Side-chain substitutions in a minibinder against Nocardia NIPSNAP

A tyrosine on a helix of the Nocardia NIPSNAP protein offered a binder two kinds of contact: an aromatic ring to pack against and a hydroxyl group for hydrogen bonds. Arginines and alanines followed it along the helix, and a nearby strand extended the site. A 78-residue minibinder faced this surface with its own strands and loops.

Target sequence: MTTTVTVIDEIAVPRERVEEWSRRWRSDYLPGAGDRGMRVIRQCRGFTSADTVTLLIQWELPGIYEFYRMRAAAGADDGVSRFWQWTDSLAVARSRRVLEEVR

Starting binder sequence: GTEVRLEYDKYLGDYIFYVKDDGRRFVVILDEIGEFAVIVNMDKNEAFLYDASKSLRERVKNLLEAKAPISEVFSVLN

Co-folded model of the target and the binder:
Amino acid sequence: MTTTVTVIDEIAVPRERVEEWSRRWRSDYLPGAGDRGMRVIRQCRGFTSADTVTLLIQWELPGIYEFYRMRAAAGADDGVSRFWQWTDSLAVARSRRVLEEVR
Amino acid sequence: GTEVRLEYDKYLGDYIFYVKDDGRRFVVILDEIGEFAVIVNMDKNEAFLYDASKSLRERVKNLLEAKAPISEVFSVLN
């Protein structure tokens, strides 16, 4: 029996860059993430400060094997590396957390 | 021969090795938090997951840094 894997991305960006980041995420990152087995469950935004917006993206994968295959494929894809490098050039902070459901 | 490139994923706390062994592509992930060693055969899209103590992960890391054949990495983990 495999347990689904949840991935949480948090990206804190300057308020004036939110639309641009979201557009590039949708065009340059999201399709490939789907091809690697990541399904978007939820997208949220919240306050960090007057100047900074925190975006939260919750992903799901069917299991731990799919998670590691996704990580391997992402690491081998220069487009993925370029996307996160670009994100790091403008983001205040970001994090990724990996969770499995506890039963 | 064996070609190896190493990356450290600071967000997940893992060592990731991109391996090309006689034209075959593998990715080896040493997961420090979960205490796993994972080998992904990129050409077959197959993942092999092993429980791996710190000492075993260090042994695997040393083999990969020395550009040992992927078969030796499998042997140590099996």

All complex structures were predicted, and all effects on binding were computed from them rather than measured. Each design carried one mutation and was compared with the parent sequence, meaning the best binder up to that point.

F36H made predicted binding stronger. The phenylalanine, on binder strand 4, had only grazed target Y68, whereas histidine formed a hydrogen bond with it. A ring bearing polar nitrogens probably suited the tyrosine better than a hydrocarbon ring. Although binder M42 lost its contact with target A73, the mutation entered the parent sequence.

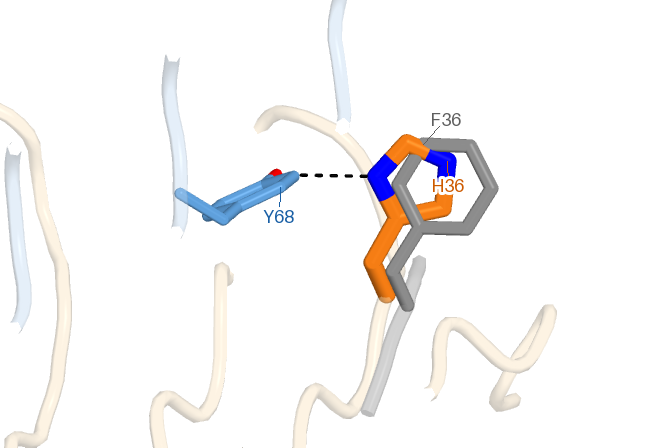
F36H beside target Y68, with the old side chain in gray, the new one in orange and the target residue in blue. Each close-up shows one of several predicted models, with close polar atoms joined by dashes; some don't hold up in repeat predictions, and the text doesn't count them.

With L12Y, the binder was predicted to grip the target about as well as before. This loop leucine lay against target R71, R96 and V98. Tyrosine kept those contacts, reached target F67 and hydrogen-bonded to R96, but the additions brought no clear benefit, and leucine was retained.

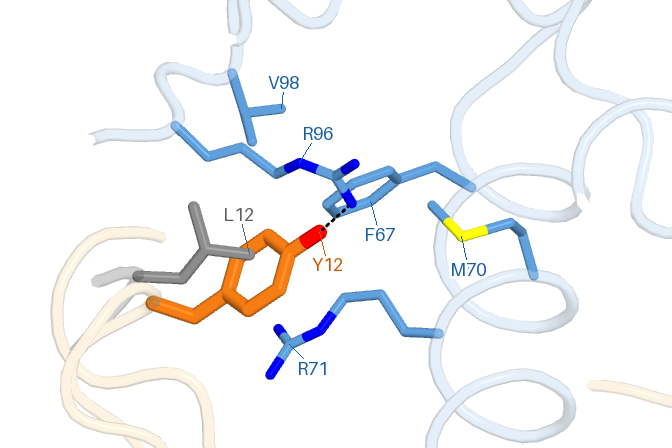
L12Y among target F67, M70, R71, R96 and V98.

V38I probably left the binder holding the target far less tightly, according to the model. Both side chains packed against target Y68 from strand 4, but in the variant binder H36 lost its hydrogen bond to Y68 and binder L12 lost contact with target V98. The extra methyl group may have crowded the arrangement around the tyrosine. Valine stayed.

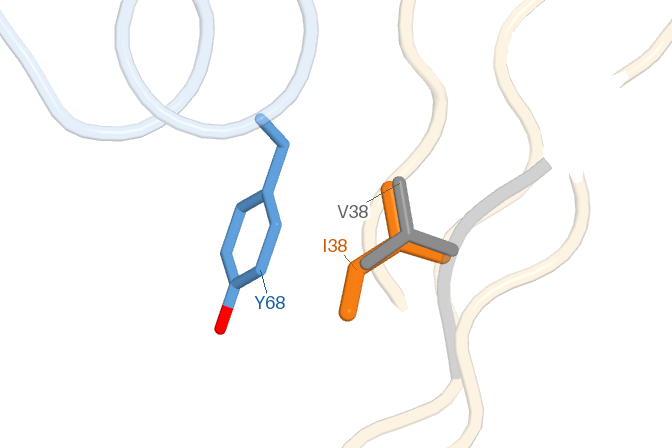
V38I next to target Y68.

For the D14Q design, the computed affinity improved. The aspartate on strand 2 had formed a salt bridge with target R71, while glutamine only brushed target F67, Y68 and R71. Binder H36 gained packing against Y68, and binder L12 lost contact with target R71 and V98. Removing one charge from an acidic binder face may have let it settle better around Y68. The parent sequence now carried F36H/D14Q.

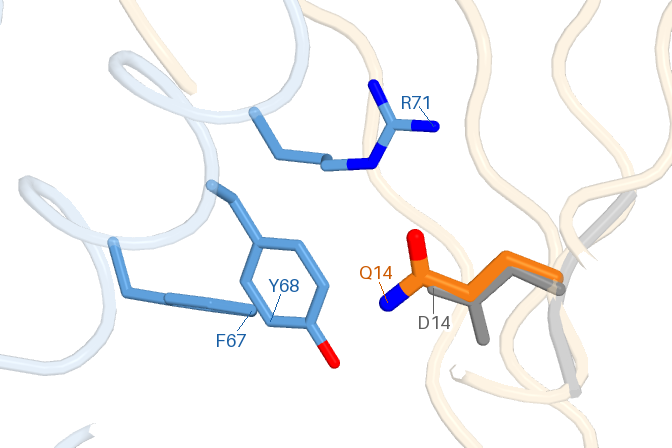
D14Q with target F67, Y68 and R71.

D31A made modelled binding much weaker. From strand 3, the aspartate had both packed against target Y68 and hydrogen-bonded to it, and alanine scarcely reached it. Binder Q14 picked up a hydrogen bond to Y68, but this apparently could not replace a well-placed carboxylate. The mutation was dropped.

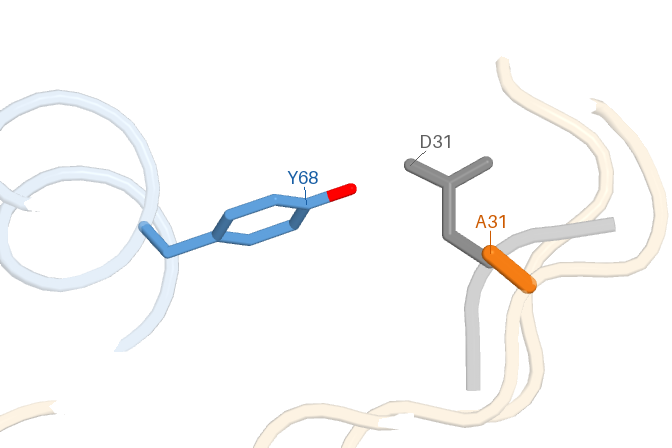
D31A beside target Y68.

With L49E, the binder was expected to grip the target far worse. The leucine on strand 5 had rested on a hydrophobic patch made of target I64, Y65 and Y68. The variant could not be placed reliably, so its contacts were unknown, but the cost of burying a charge on that patch was a likely cause. Leucine was kept.

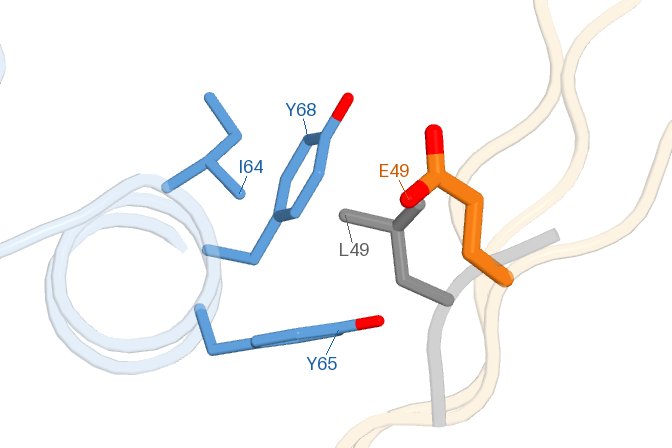
L49E with target I64, Y65 and Y68.

In the prediction, Y11W left the binder attached about as tightly as the parent sequence. The loop tyrosine had hydrogen-bonded to target D88 and leaned on target R94. Tryptophan instead bonded to the backbone of R94 and lay along target R94, S95 and R96. The exchange seemed roughly even, and it was not carried forward.

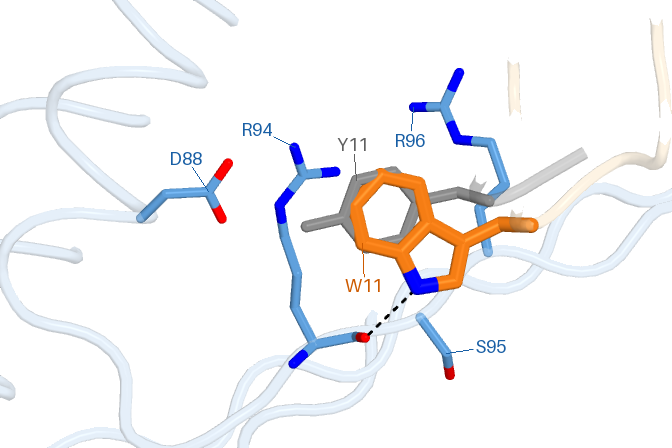
Y11W near target D88, R94, S95 and R96.

For the L49F design, the predicted affinity declined sharply. Phenylalanine touched target I64, Y65 and Y68 just as leucine had, so the contacts alone did not explain the loss. A larger, rigid ring may have fitted the patch poorly despite being hydrophobic. The parent sequence was unchanged.

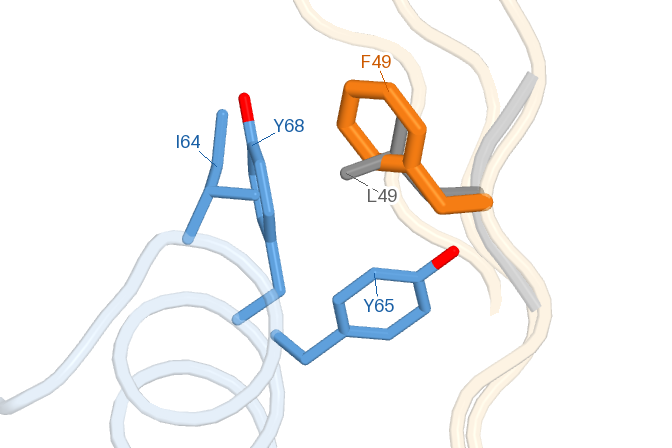
L49F against target I64, Y65 and Y68.

D31V made computed binding far weaker. Valine still packed against target Y68 but could not supply the aspartate's hydrogen bond, and binder I29 lost contact with target R71. Packing alone therefore seemed insufficient at this position, and aspartate remained.

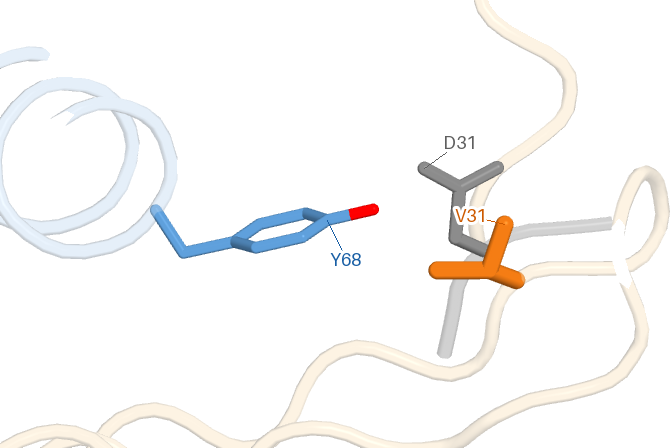
D31V next to target Y68.

With I33K, the modelled grip on the target was much worse. Neither residue made a lasting target contact from this loop. Nevertheless, binder D31 lost both its hydrogen bond and its packing with target Y68, and binder H36 stopped packing there too. The isoleucine may have helped hold these neighbours in position, and it was retained.

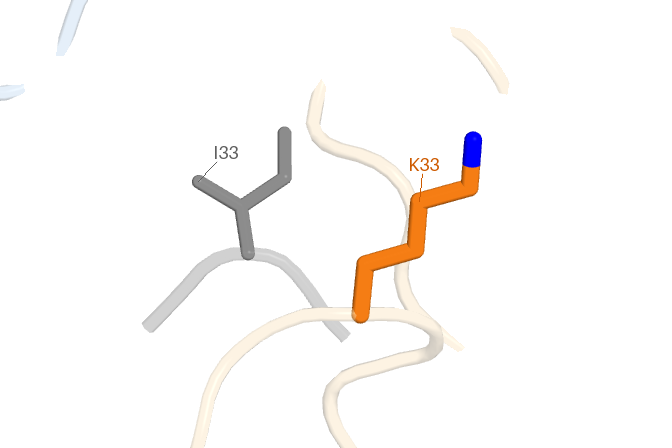
I33K, with the old binder laid onto the new pose and no target residue close enough to be drawn.

D9A was predicted to leave the binder less tightly bound. The aspartate on strand 1 had formed a salt bridge with target R71, which alanine hardly touched. Binder L12 gained packing against that arginine and binder Q14 a hydrogen bond to it, but these neutral contacts apparently did not make up for the charge pair. The design was set aside.

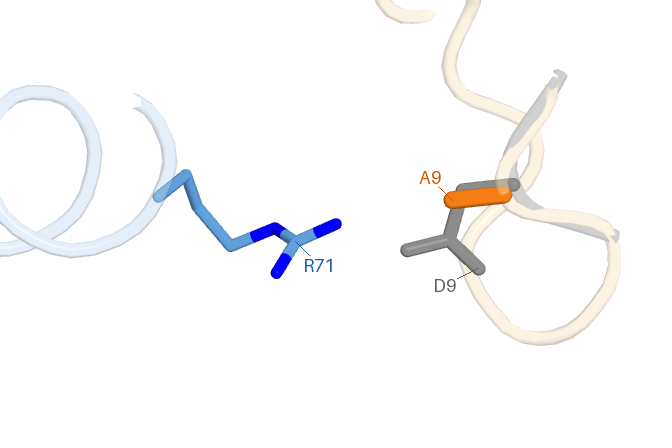
D9A beside target R71.

For the L49I design, the computed affinity held steady. Isoleucine preserved leucine's contacts with target I64, Y65 and Y68. Taken with the glutamate and phenylalanine designs, this suggested that the patch preferred an aliphatic side chain of about leucine's size. With no clear gain, the parent sequence kept leucine.

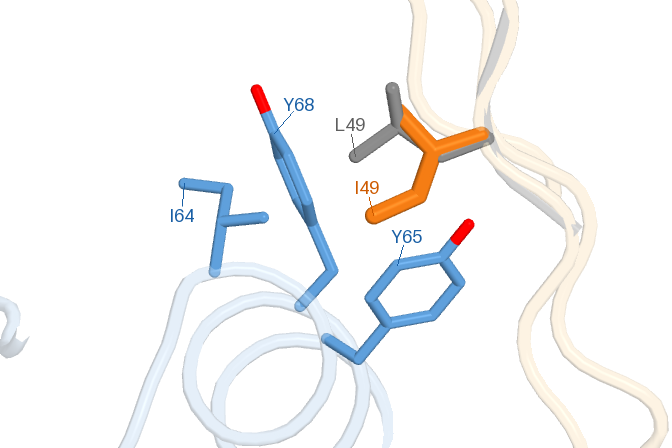
L49I against target I64, Y65 and Y68.

M42V weakened predicted binding greatly. Methionine had reached from a binder loop to target A72, whereas valine made no persistent contact with the target. An alanine projects very little from a helix, so covering it from this loop probably required the longer, more flexible side chain. Methionine stayed.

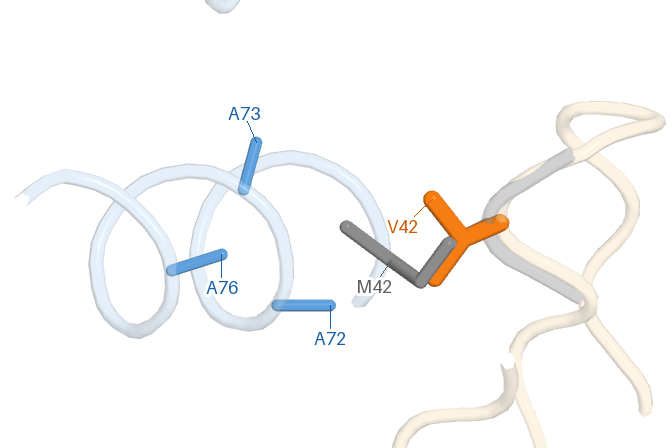
M42V near target A72, A73 and A76.

With I16E, the binder was predicted to hold the target less well. The isoleucine on strand 2 had only skimmed target R71, and glutamate formed a salt bridge with it. Meanwhile binder I29 lost its packing against the arginine, although binder L12 gained some. As at binder position 14, an additional acid near R71 may have cost more in lost hydration or rearrangement than it returned. The mutation was discarded.

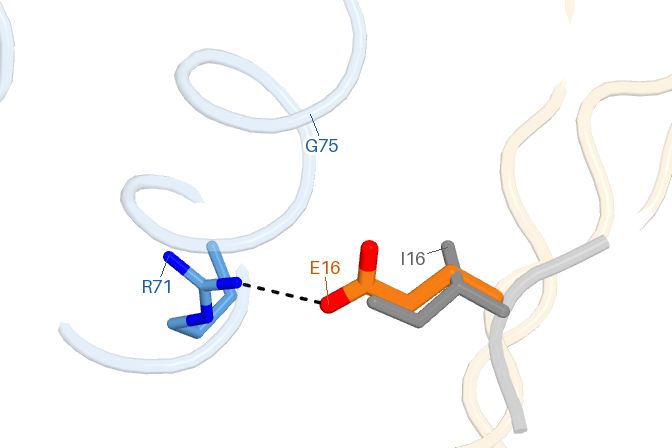
I16E with target R71 and G75.

D9F probably loosened the binder's hold, as judged from the model. Phenylalanine gave up the salt bridge and made only glancing contact with target R71. Binder Y11 gained packing against target R96, and binder Q14 hydrogen-bonded to R71. Since both a small and a large nonpolar residue fared worse here, the missing charge was the likely cause, and aspartate was kept.

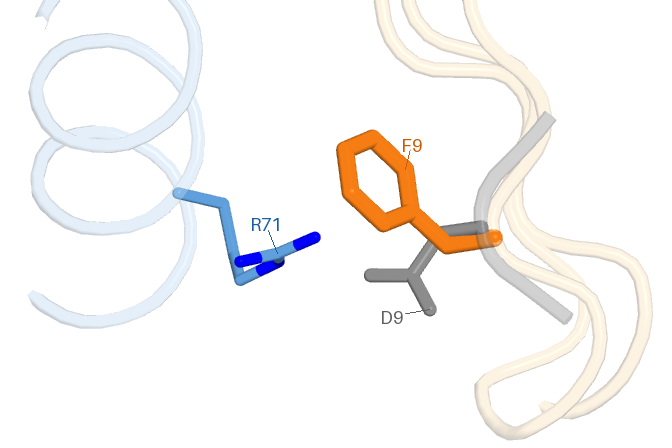
D9F beside target R71.

For the Y18L design, the predicted affinity improved. The tyrosine on strand 2 had touched target G75 and hydrogen-bonded to its backbone. Leucine lost that bond but covered both target G75 and A76. Binder R5 also gained a salt bridge with target D78 and binder L12 regained contact with target R71, although binder E7 came near the like charge of D78. The shorter side chain may have let the sheet approach this flat stretch of helix more closely. The mutation joined the parent sequence.

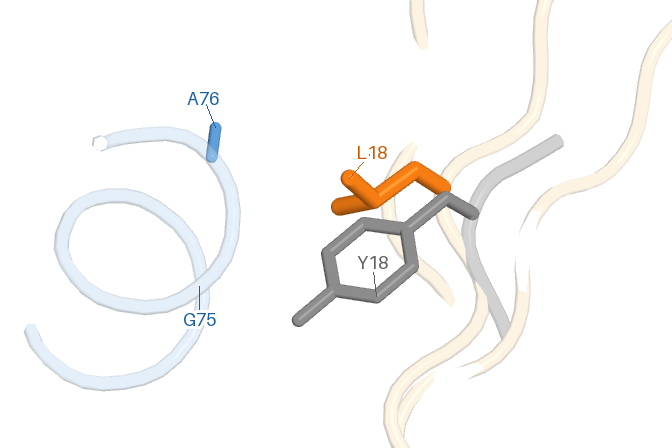
Y18L over target G75 and A76.

D31E made expected binding much weaker. The aspartate had packed against target Y68 and hydrogen-bonded to it, but the glutamate variant gave no trustworthy binding arrangement for comparison. Because glutamate keeps the charge and adds one methylene group, the reach of the carboxylate probably mattered. The mutation was not adopted.

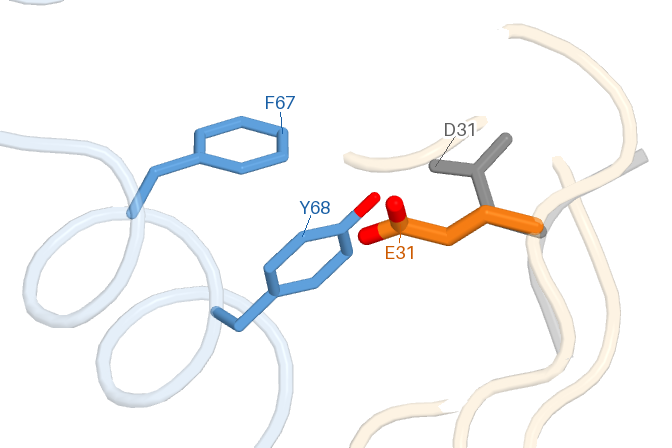
D31E near target F67 and Y68, with the variant laid onto the earlier design's pose.

The best design overall carried D14Q/Y18L/F36H. It was predicted to bind far better than the starting sequence, and its interface was modelled with confidence.

Final binder sequence: GTEVRLEYDKYLGQYIFLVKDDGRRFVVILDEIGEHAVIVNMDKNEAFLYDASKSLRERVKNLLEAKAPISEVFSVLN

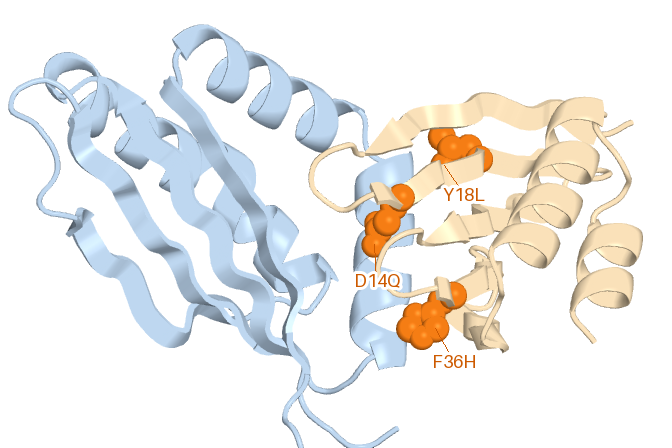
The whole final complex, with the target in pale blue, the binder in pale orange and the side chains changed by D14Q/Y18L/F36H as orange spheres.

The predictions favored a binder fitted closely around target Y68. Aspartate at binder position 31 and histidine at 36 supplied hydrogen bonds, while binder I29, V38 and L49 supplied nonpolar packing. Size appeared to matter as much as chemistry: position 31 tolerated none of the replacements tried, position 38 preferred valine to isoleucine, and position 49 accepted leucine or isoleucine but neither phenylalanine nor glutamate. Binder I33 was worth preserving even without a steady target contact.

Further along the target helix, the models favored nonpolar cover for the small residues, with a long methionine at binder position 42 against target A72 and leucine at 18 against target G75 and A76. Target R71 was best served by an aspartate at binder position 9, with neutral residues at 14 and 16, while larger aromatics at binder positions 11 and 12 offered no clear gain. The predictions argued against removing the charge at position 9, adding further acids around target R71, and enlarging the side chains that enclosed target Y68.